# Side-chain swaps in a minibinder against a DUF1653 protein

A phenylalanine presents its ring on a β-sheet face of the target, a bacterial DUF1653 domain-containing protein, with hydrophobic side chains, a histidine and a glutamate nearby. A 91-residue minibinder is designed to cover this face. All structures and binding effects here are model predictions, and experiments might show something different.

Target sequence: MKLGKYQHSKTGNYYRVIAIAKHSETLEEFVVYEALYKNPKSKFWIRPMKMFFEEVEINGKKVHRFKFISE

Starting binder: GKLVVVKEPRSMILEDNGIEYLVKADLIIRVRDNKVIVDYKYEITNLKSGEIITGEERFEIQFAPGLSEKTLIEVASIAALQIALIDAMRQ

This is the structural model for those sequences.
């Protein structure tokens, strides 16, 4: 898991992963990330780590949901 | 490192599957260096049905270096409300 800049494969929007959260009871990890564009709903986002790093299918190809760009 | 403790209520409206929820929480945020521990009690109202879900959670966040204390607190507060909704939807 690398902190830094990622691109959402479906939308092409850029985000910066700035933190990892860990649930004290379940130990589940979450990725905390910042939109690098104007997002009217929120500047900061969170989702389960498994979902952030999973592959998704776009146009018949399996790609990363979020593609690592740089640190 | 210095330990900073912040106690305050927070709320926001969040959407999940086209439904809006009012997420309210009483937060205790403890910050040391780049690590934050959040303890909170929440009340989530489904704004379509009126259903209310309550709970308590704790999580810790490890941040990248170089962020201000104010930013750590702001981000942790927003994250707590979003995690609360995620946890509530899994009940």
């Amino acid at each position: 898991m690398k902190l830094g800049k990622y691109q959402h494969s479906k939308t092409g929007n850029y985000y910066r992963v700035i933190a990892i959260a860990k649930h004290s009871e379940t130990l589940e990890e979450f990725v905390v990330y910042e939109a690098l564009y104007k997002n009217p709903k929120s500047k900061f986002w969170i989702r389960p780590m498994k979902m952030f790093f999973e592959e998704v299918e776009i146009n018949g190809k399996k790609v990363h949901r979020f593609k690592f760009i740089s640190e | 490192g210095k330990l900073v403790v912040v106690k305050e209520p927070r709320s926001m409206i969040l959407e999940d599957n086209g439904i809006e929820y009012l997420v309210k929480a009483d937060l205790i945020i403890r910050v040391r260096d780049n690590k934050v521990i959040v303890d909170y009690k929440y009340e989530i109202t489904n704004l379509k049905s009126g259903e209310i879900i309550t709970g308590e959670e704790r999580f810790e966040i490890q941040f990248a270096p170089g962020l201000s204390e104010k930013t750590l607190i702001e981000v942790a507060s927003i994250a707590a409300l979003q995690i609360a909704l995620i946890d509530a939807m899994r009940q």

The binder's fourth strand pairs with the target's backbone from Ile18 to Ser24, while its helix lies across target Phe30, Phe44 and Ile46. Each candidate carries a swap in the incumbent, the best design so far, and is compared with it.

## 1. Ile61→Trp

Binder Ile61, midway along the pairing strand, rests against target Ala21. With tryptophan here, the candidate is expected to be a weaker binder, and the incumbent stays. No reliable bound arrangement emerges. The bulky indole probably does not fit so close to the paired backbones.

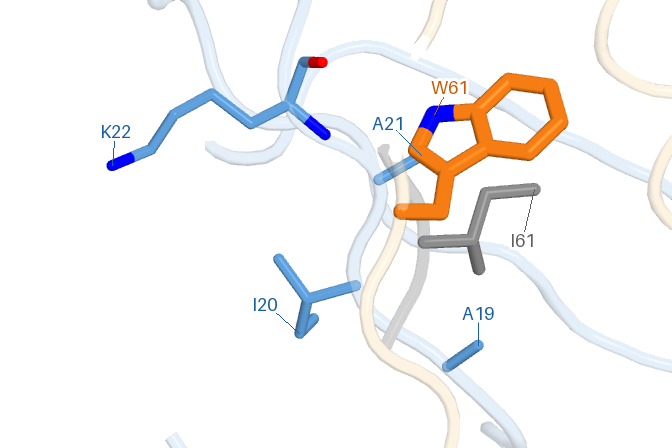
Ile61→Trp is shown with the old side chain in gray, the new one in orange, and target Ala19, Ile20, Ala21 and Lys22 in blue. Throughout, dashed lines are the polar contacts of just the one model drawn; the text goes by what most predictions agree on, which may be fewer bonds.

## 2. Gln82→Ile

From the binder's helix, Gln82 hydrogen-bonds to the backbone of target Phe44 and Ile46 and also leans on Ile46. A weaker binder is expected from this swap, so glutamine remains. The candidate cannot be placed on the target with confidence. Isoleucine's side chain cannot form hydrogen bonds, which may leave the target's backbone groups without a partner.

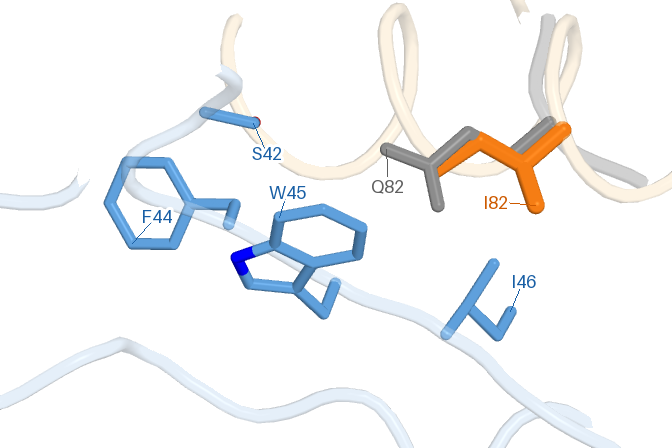
Gln82→Ile appears beside target Ser42, Phe44, Trp45 and Ile46.

## 3. Ile86→Tyr

One helical turn farther along, binder Ile86 touches target Phe30. The tyrosine candidate is expected to be a much stronger binder and becomes the incumbent. Tyr86 keeps the Phe30 contact, reaches target Pro48 and Glu28, and hydrogen-bonds to that glutamate. Aromatic rings sit well against both phenylalanine and proline, so the gain likely comes from covering more of this patch, perhaps helped by the hydroxyl.

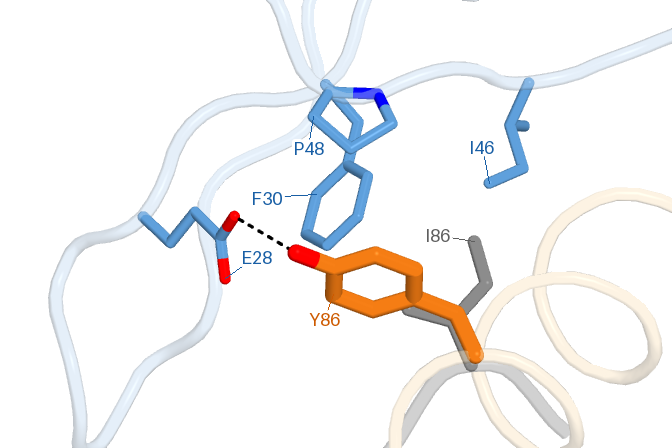
Target Glu28, Phe30, Ile46 and Pro48 are drawn around Ile86→Tyr.

## 4. Ile83→Tyr

Ile83 of the binder's helix nestles against target Phe30 and Ile46. This candidate is expected to be a much weaker binder and is set aside. Tyr83 touches target His23 and Phe30 but leaves Ile46. Elsewhere, binder Gln82 and Tyr86 lose their packing against Ile46 and Glu28, respectively, while binder Phe63 gains contact with target Ile18 and binder Ala79 with Ile46. These scattered changes suggest that the ring is too large and unseats the helix.

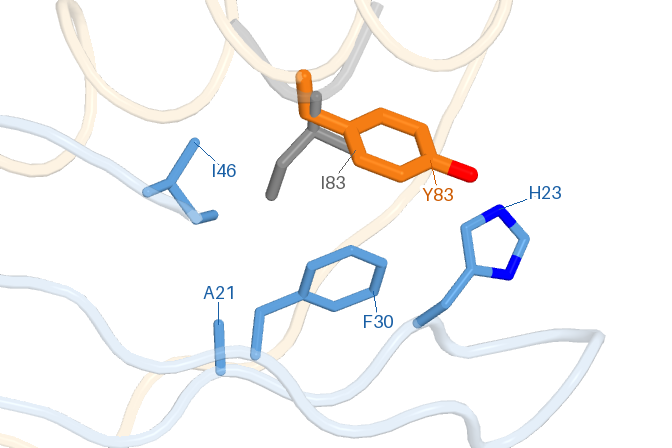
Ile83→Tyr is shown with target Ala21, His23, Phe30 and Ile46.

## 5. Arg58→His

Early in the pairing strand, binder Arg58 lies against target Ser24 and hydrogen-bonds to it through its own backbone. Histidine is expected to make a much weaker binder, and arginine stays. The complex is too uncertain for its contacts to be read. A short side chain with a ring may support the local strand pairing less well than a long, flexible one.

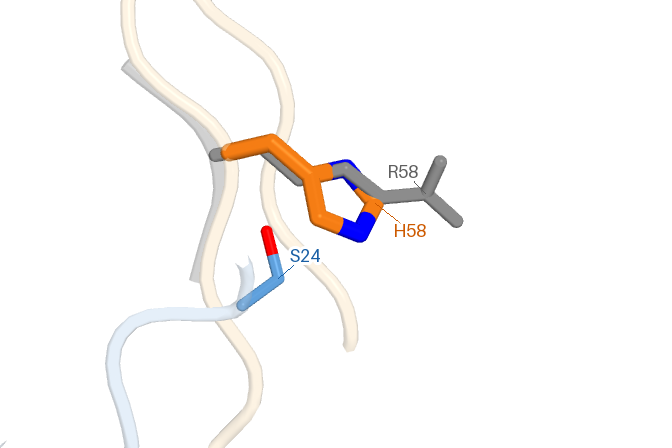
Arg58→His appears next to target Ser24.

## 6. Ile61→Asn

This swap puts a small amide in place of binder Ile61, which contacts target Ala21. The expectation is a much weaker binder, so the incumbent holds. No dependable placement on the target is found. Together with the tryptophan result, this suggests that the position needs both hydrophobic character and moderate size. Asparagine is also a poorer strand former than isoleucine.

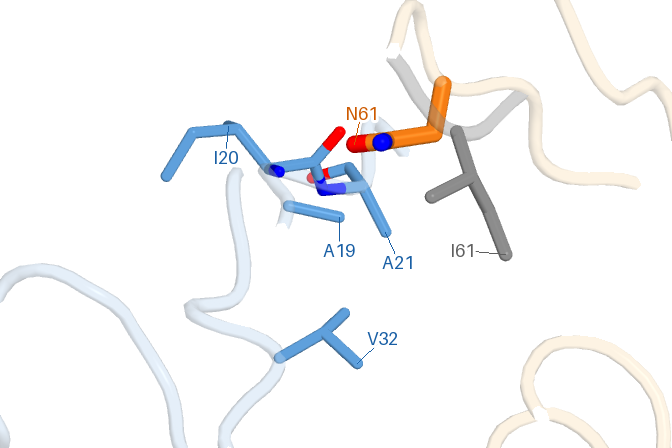
The Ile61→Asn variant is laid onto the earlier design's pose, with target Ala19, Ile20, Ala21 and Val32.

## 7. Val75→Gln

Binder Val75, in the helix, sits against target Ile18 and Phe44. With glutamine, the design is expected to be a much weaker binder, and valine is retained. How the candidate would sit on the target is unresolved. A longer, polar side chain is probably a poor match for these greasy neighbors, whose side chains offer an amide no hydrogen bonds.

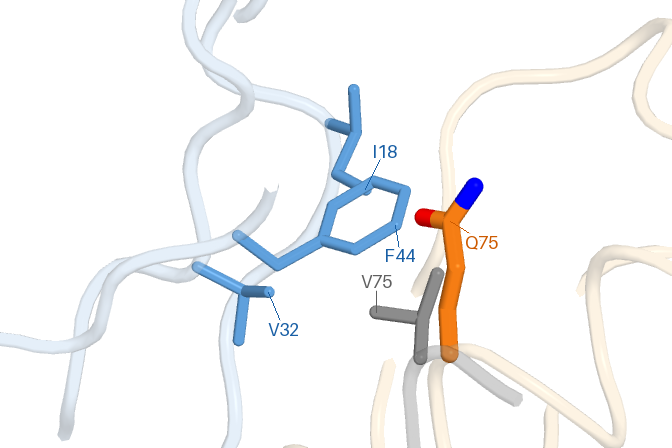
Val75→Gln is drawn with target Ile18, Val32 and Phe44.

## 8. Ile29→Leu

Ile29 belongs to the binder's second strand and has no consistent contact with the target. The leucine candidate is expected to be a stronger binder and takes over as incumbent, carrying Tyr86 with it.

Leu29 also stays out of the interface. Binder Ala79 now meets target Val32, while binder Glu57 stops packing against target His23 and Tyr86 loses its contacts with target Glu28. Repacking within the binder may adjust the fit, but these contacts do not clearly explain the gain.

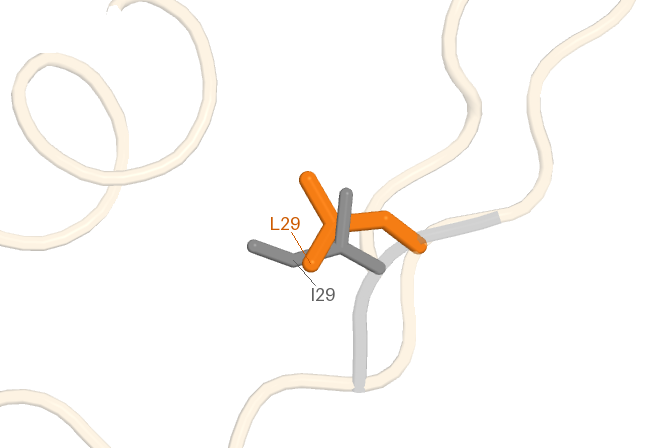
Ile29→Leu is shown with no target residue near enough to draw.

## 9. Phe63→Met

At the end of the pairing strand, binder Phe63 covers target Ala19. A much weaker binder is expected with methionine, and the swap is dropped. The candidate finds no convincing position on the target. Methionine is hydrophobic too, so the missing feature may be the flat, rigid ring.

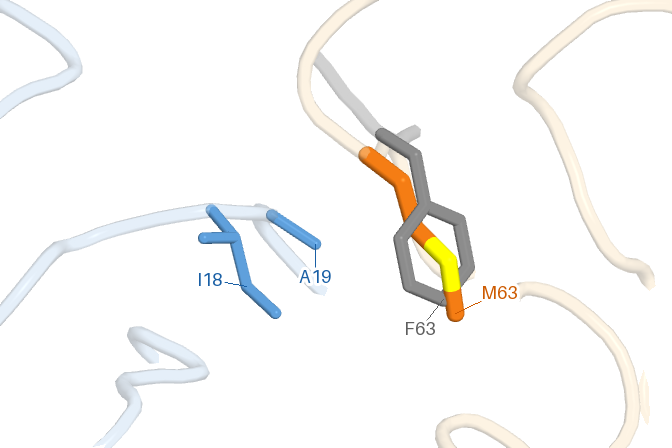
The Phe63→Met variant is overlaid on the earlier design's pose, beside target Ile18 and Ala19.

## 10. Phe59→Val

In the incumbent, Phe59 of the pairing strand presses against target Ala21, Lys22, His23 and Phe30. The candidate is expected to be a stronger binder, so Val59 joins Leu29 and Tyr86 in a new incumbent.

Valine only grazes target Lys22, His23 and Ser24. However, binder Tyr86 recovers its packing and hydrogen bond with target Glu28, and binder Asp87 regains a hydrogen bond to His23 that the starting design had. The smaller side chain, well suited to a strand, may give the helix room to settle.

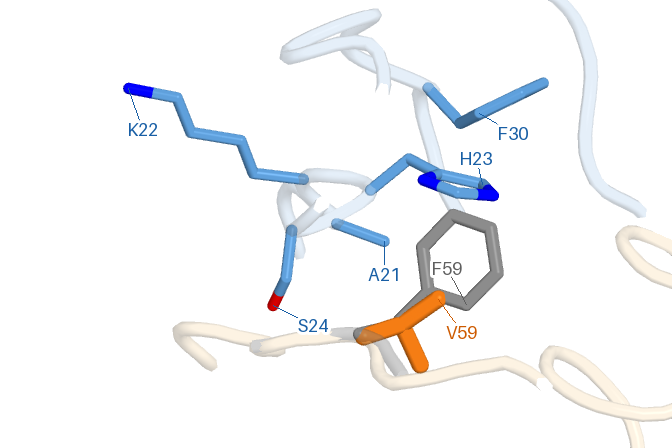
Phe59→Val appears with target Ala21, Lys22, His23, Ser24 and Phe30.

## 11. Arg58→Met

Binder Arg58 still rests on target Ser24 and bonds to it through the backbone. With methionine, the candidate is expected to bind about as well, and the incumbent is unchanged. Met58 preserves all of these contacts. The positive charge therefore seems dispensable, and the contrast with histidine points to the value of a long, flexible shape.

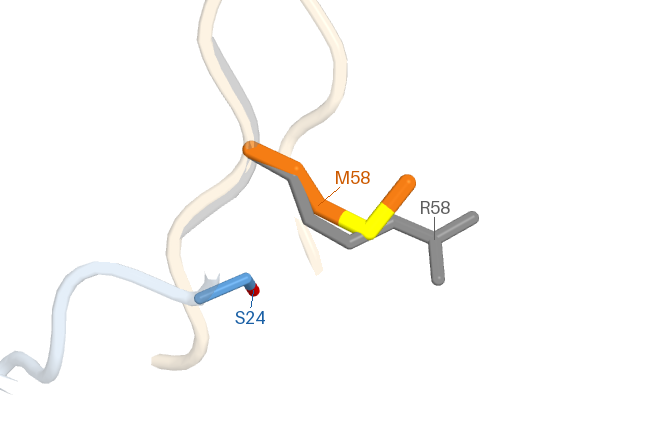
Target Ser24 is drawn beside Arg58→Met.

## 12. Gln82→Val

Binder Gln82 now touches target Trp45 and Ile46 while hydrogen-bonding to the backbone of Phe44 and Ile46. Valine is expected to give a much weaker binder and is not kept. No trustworthy complex results. Like isoleucine, valine lacks a polar tip and branches close to the backbone, so it probably sacrifices the hydrogen bonds while also suiting the helix less well.

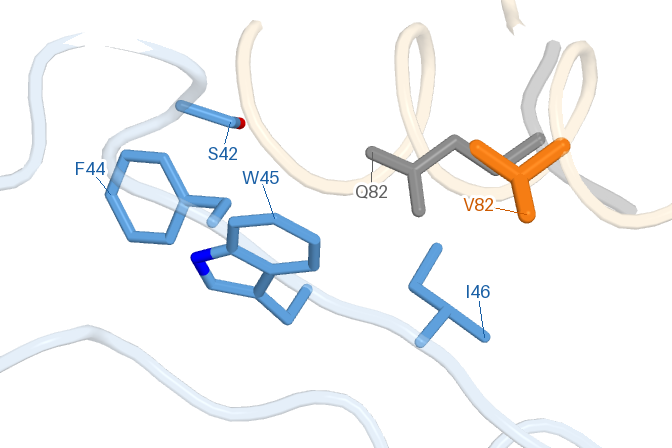
Gln82→Val is shown near target Ser42, Phe44, Trp45 and Ile46.

## 13. Glu60→Ala

Glu60, in the binder's pairing strand, shares a main-chain hydrogen bond with target Lys22. Neither a stronger nor a weaker binder is expected, and glutamate stays. Ala60 makes the same bond. Because that interaction uses only backbone atoms, trimming the side chain apparently costs little.

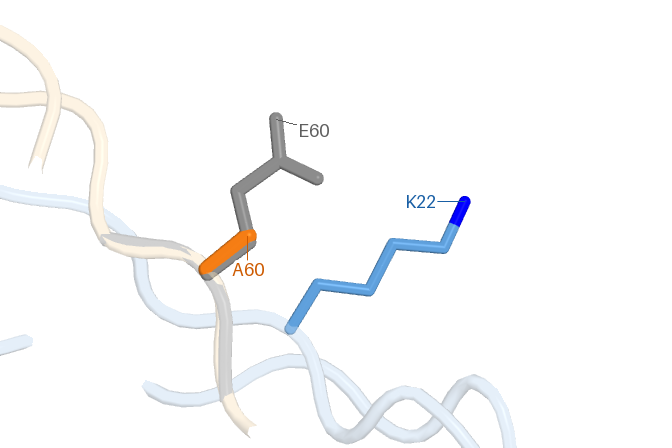
Glu60→Ala appears alongside target Lys22.

## 14. Glu57→Gln

On the same strand, binder Glu57 hydrogen-bonds to target His23. The glutamine candidate is expected to be a comparable binder and does not replace the incumbent. Gln57 rests against His23 without the hydrogen bond, and the salt bridge from binder Arg90 to target Glu28 also disappears. Neither polar link seems essential.

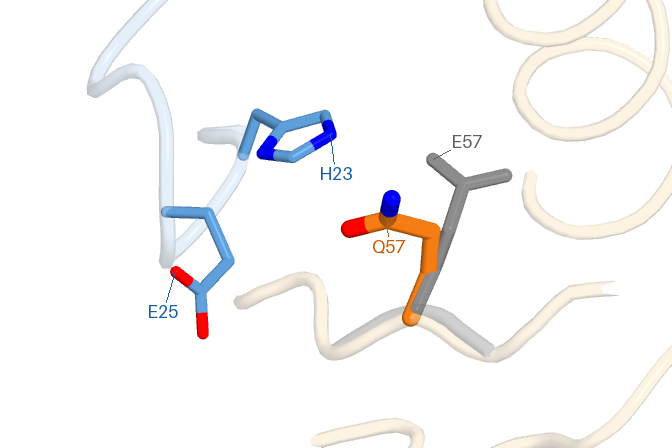
Glu57→Gln is drawn with target His23 and Glu25.

## 15. Gln82→Arg

This swap puts a charged side chain where binder Gln82 bonds to the backbone of target Phe44 and Ile46 and contacts Trp45 and Ile46. Expected binding is essentially unchanged, so glutamine remains.

Arg82 keeps the packing and the bond to Phe44, and trades the Ile46 hydrogen bond for one to target Ser42. Binder Glu57 also settles against target His23, near the like charge of target Glu25. Unlike isoleucine and valine, arginine can donate hydrogen bonds from the end of a long side chain, which probably explains why it is tolerated.

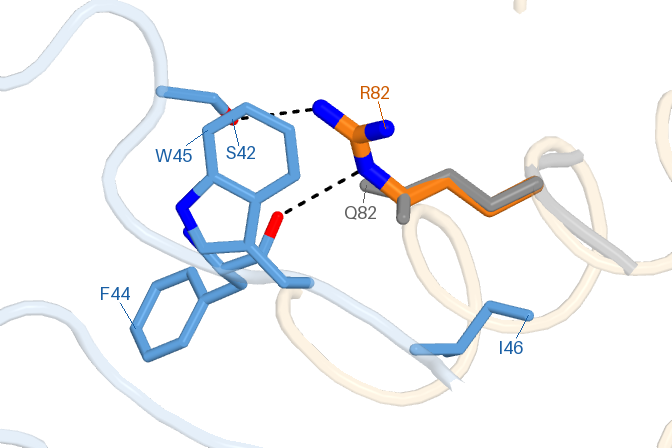
Target Ser42, Phe44, Trp45 and Ile46 are shown around Gln82→Arg.

## 16. Arg90→Tyr

Near the end of the helix, binder Arg90 forms a salt bridge with target Glu28. The candidate is expected to be a binder of similar strength, and the incumbent stands. Tyr90 makes no lasting target contact, while binder Glu57 gains packing against target His23. The salt bridge may be worth little because water competes for charges at the rim of an interface.

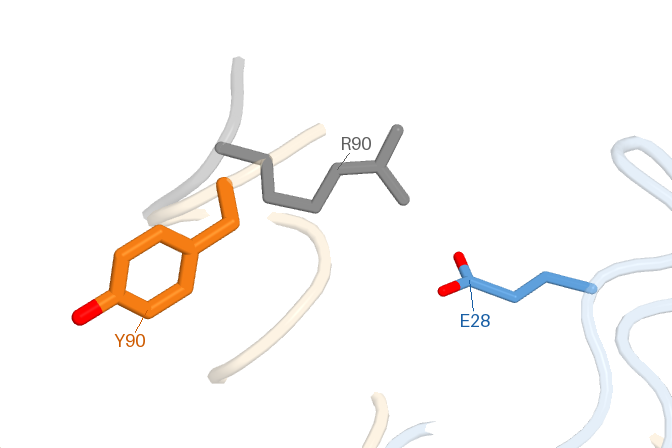
Arg90→Tyr appears with target Glu28.

## 17. Phe63→Leu

Here a branched aliphatic side chain replaces binder Phe63, whose ring lies on target Ala19. The result is expected to be a much weaker binder, so phenylalanine is kept. Leu63 still touches Ala19, but the binder shifts on the target. As with methionine, hydrophobicity alone seems insufficient, and the ring may brace this end of the strand.

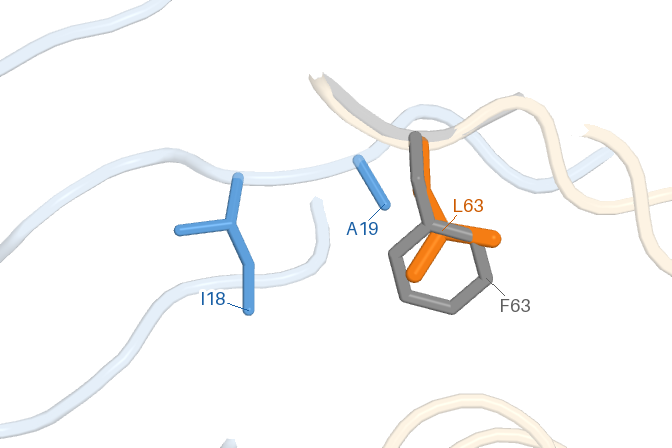
Phe63→Leu is shown beside target Ile18 and Ala19.

## The resulting design

The best design overall is candidate 10, which carries Ile29→Leu/Phe59→Val/Ile86→Tyr. It is expected to be a much stronger binder than the start, and its interface is predicted with confidence.

Final binder: GKLVVVKEPRSMILEDNGIEYLVKADLILRVRDNKVIVDYKYEITNLKSGEIITGEERVEIQFAPGLSEKTLIEVASIAALQIALYDAMRQ

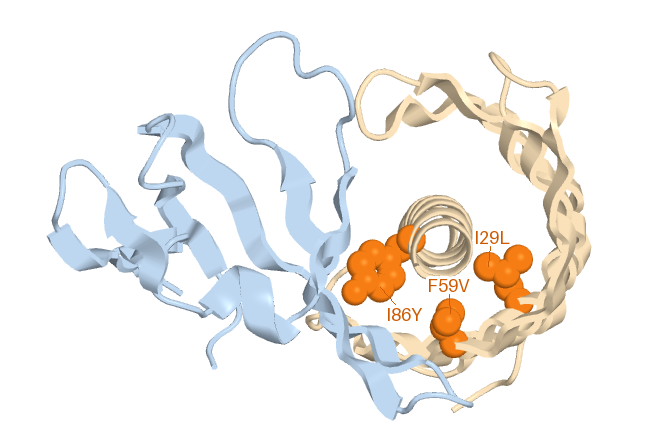
The whole final complex is shown with the target in pale blue, the binder in pale orange, and the side chains that differ from the start as orange spheres.

## What this target wants from a binder

The predictions favor a strand that pairs with the target's backbone from Ile18 to Ser24. On that binder strand, they prefer isoleucine at 61 against target Ala21, phenylalanine at 63 against target Ala19, and a long, flexible side chain at 58. Valine is favored over phenylalanine at 59, even though it touches the target less.

On the binder's helix, they favor compact hydrophobic residues at 75, against target Ile18 and Phe44, and at 83, against target Phe30 and Ile46. Position 82 suits a long hydrogen-bond donor, glutamine or arginine, that reaches the target's backbone. Tyrosine at 86, spanning target Glu28, Phe30 and Pro48, brings the largest predicted gain. Away from the interface, leucine is preferred to isoleucine at binder position 29, while the charges at 57, 58, 60 and 90 each appear replaceable.

The predictions argue against histidine at 58, very bulky or polar residues at 61, and methionine or leucine in place of the ring at 63. In the helix, they disfavor glutamine at 75, nonpolar β-branched residues at 82 and tyrosine at 83.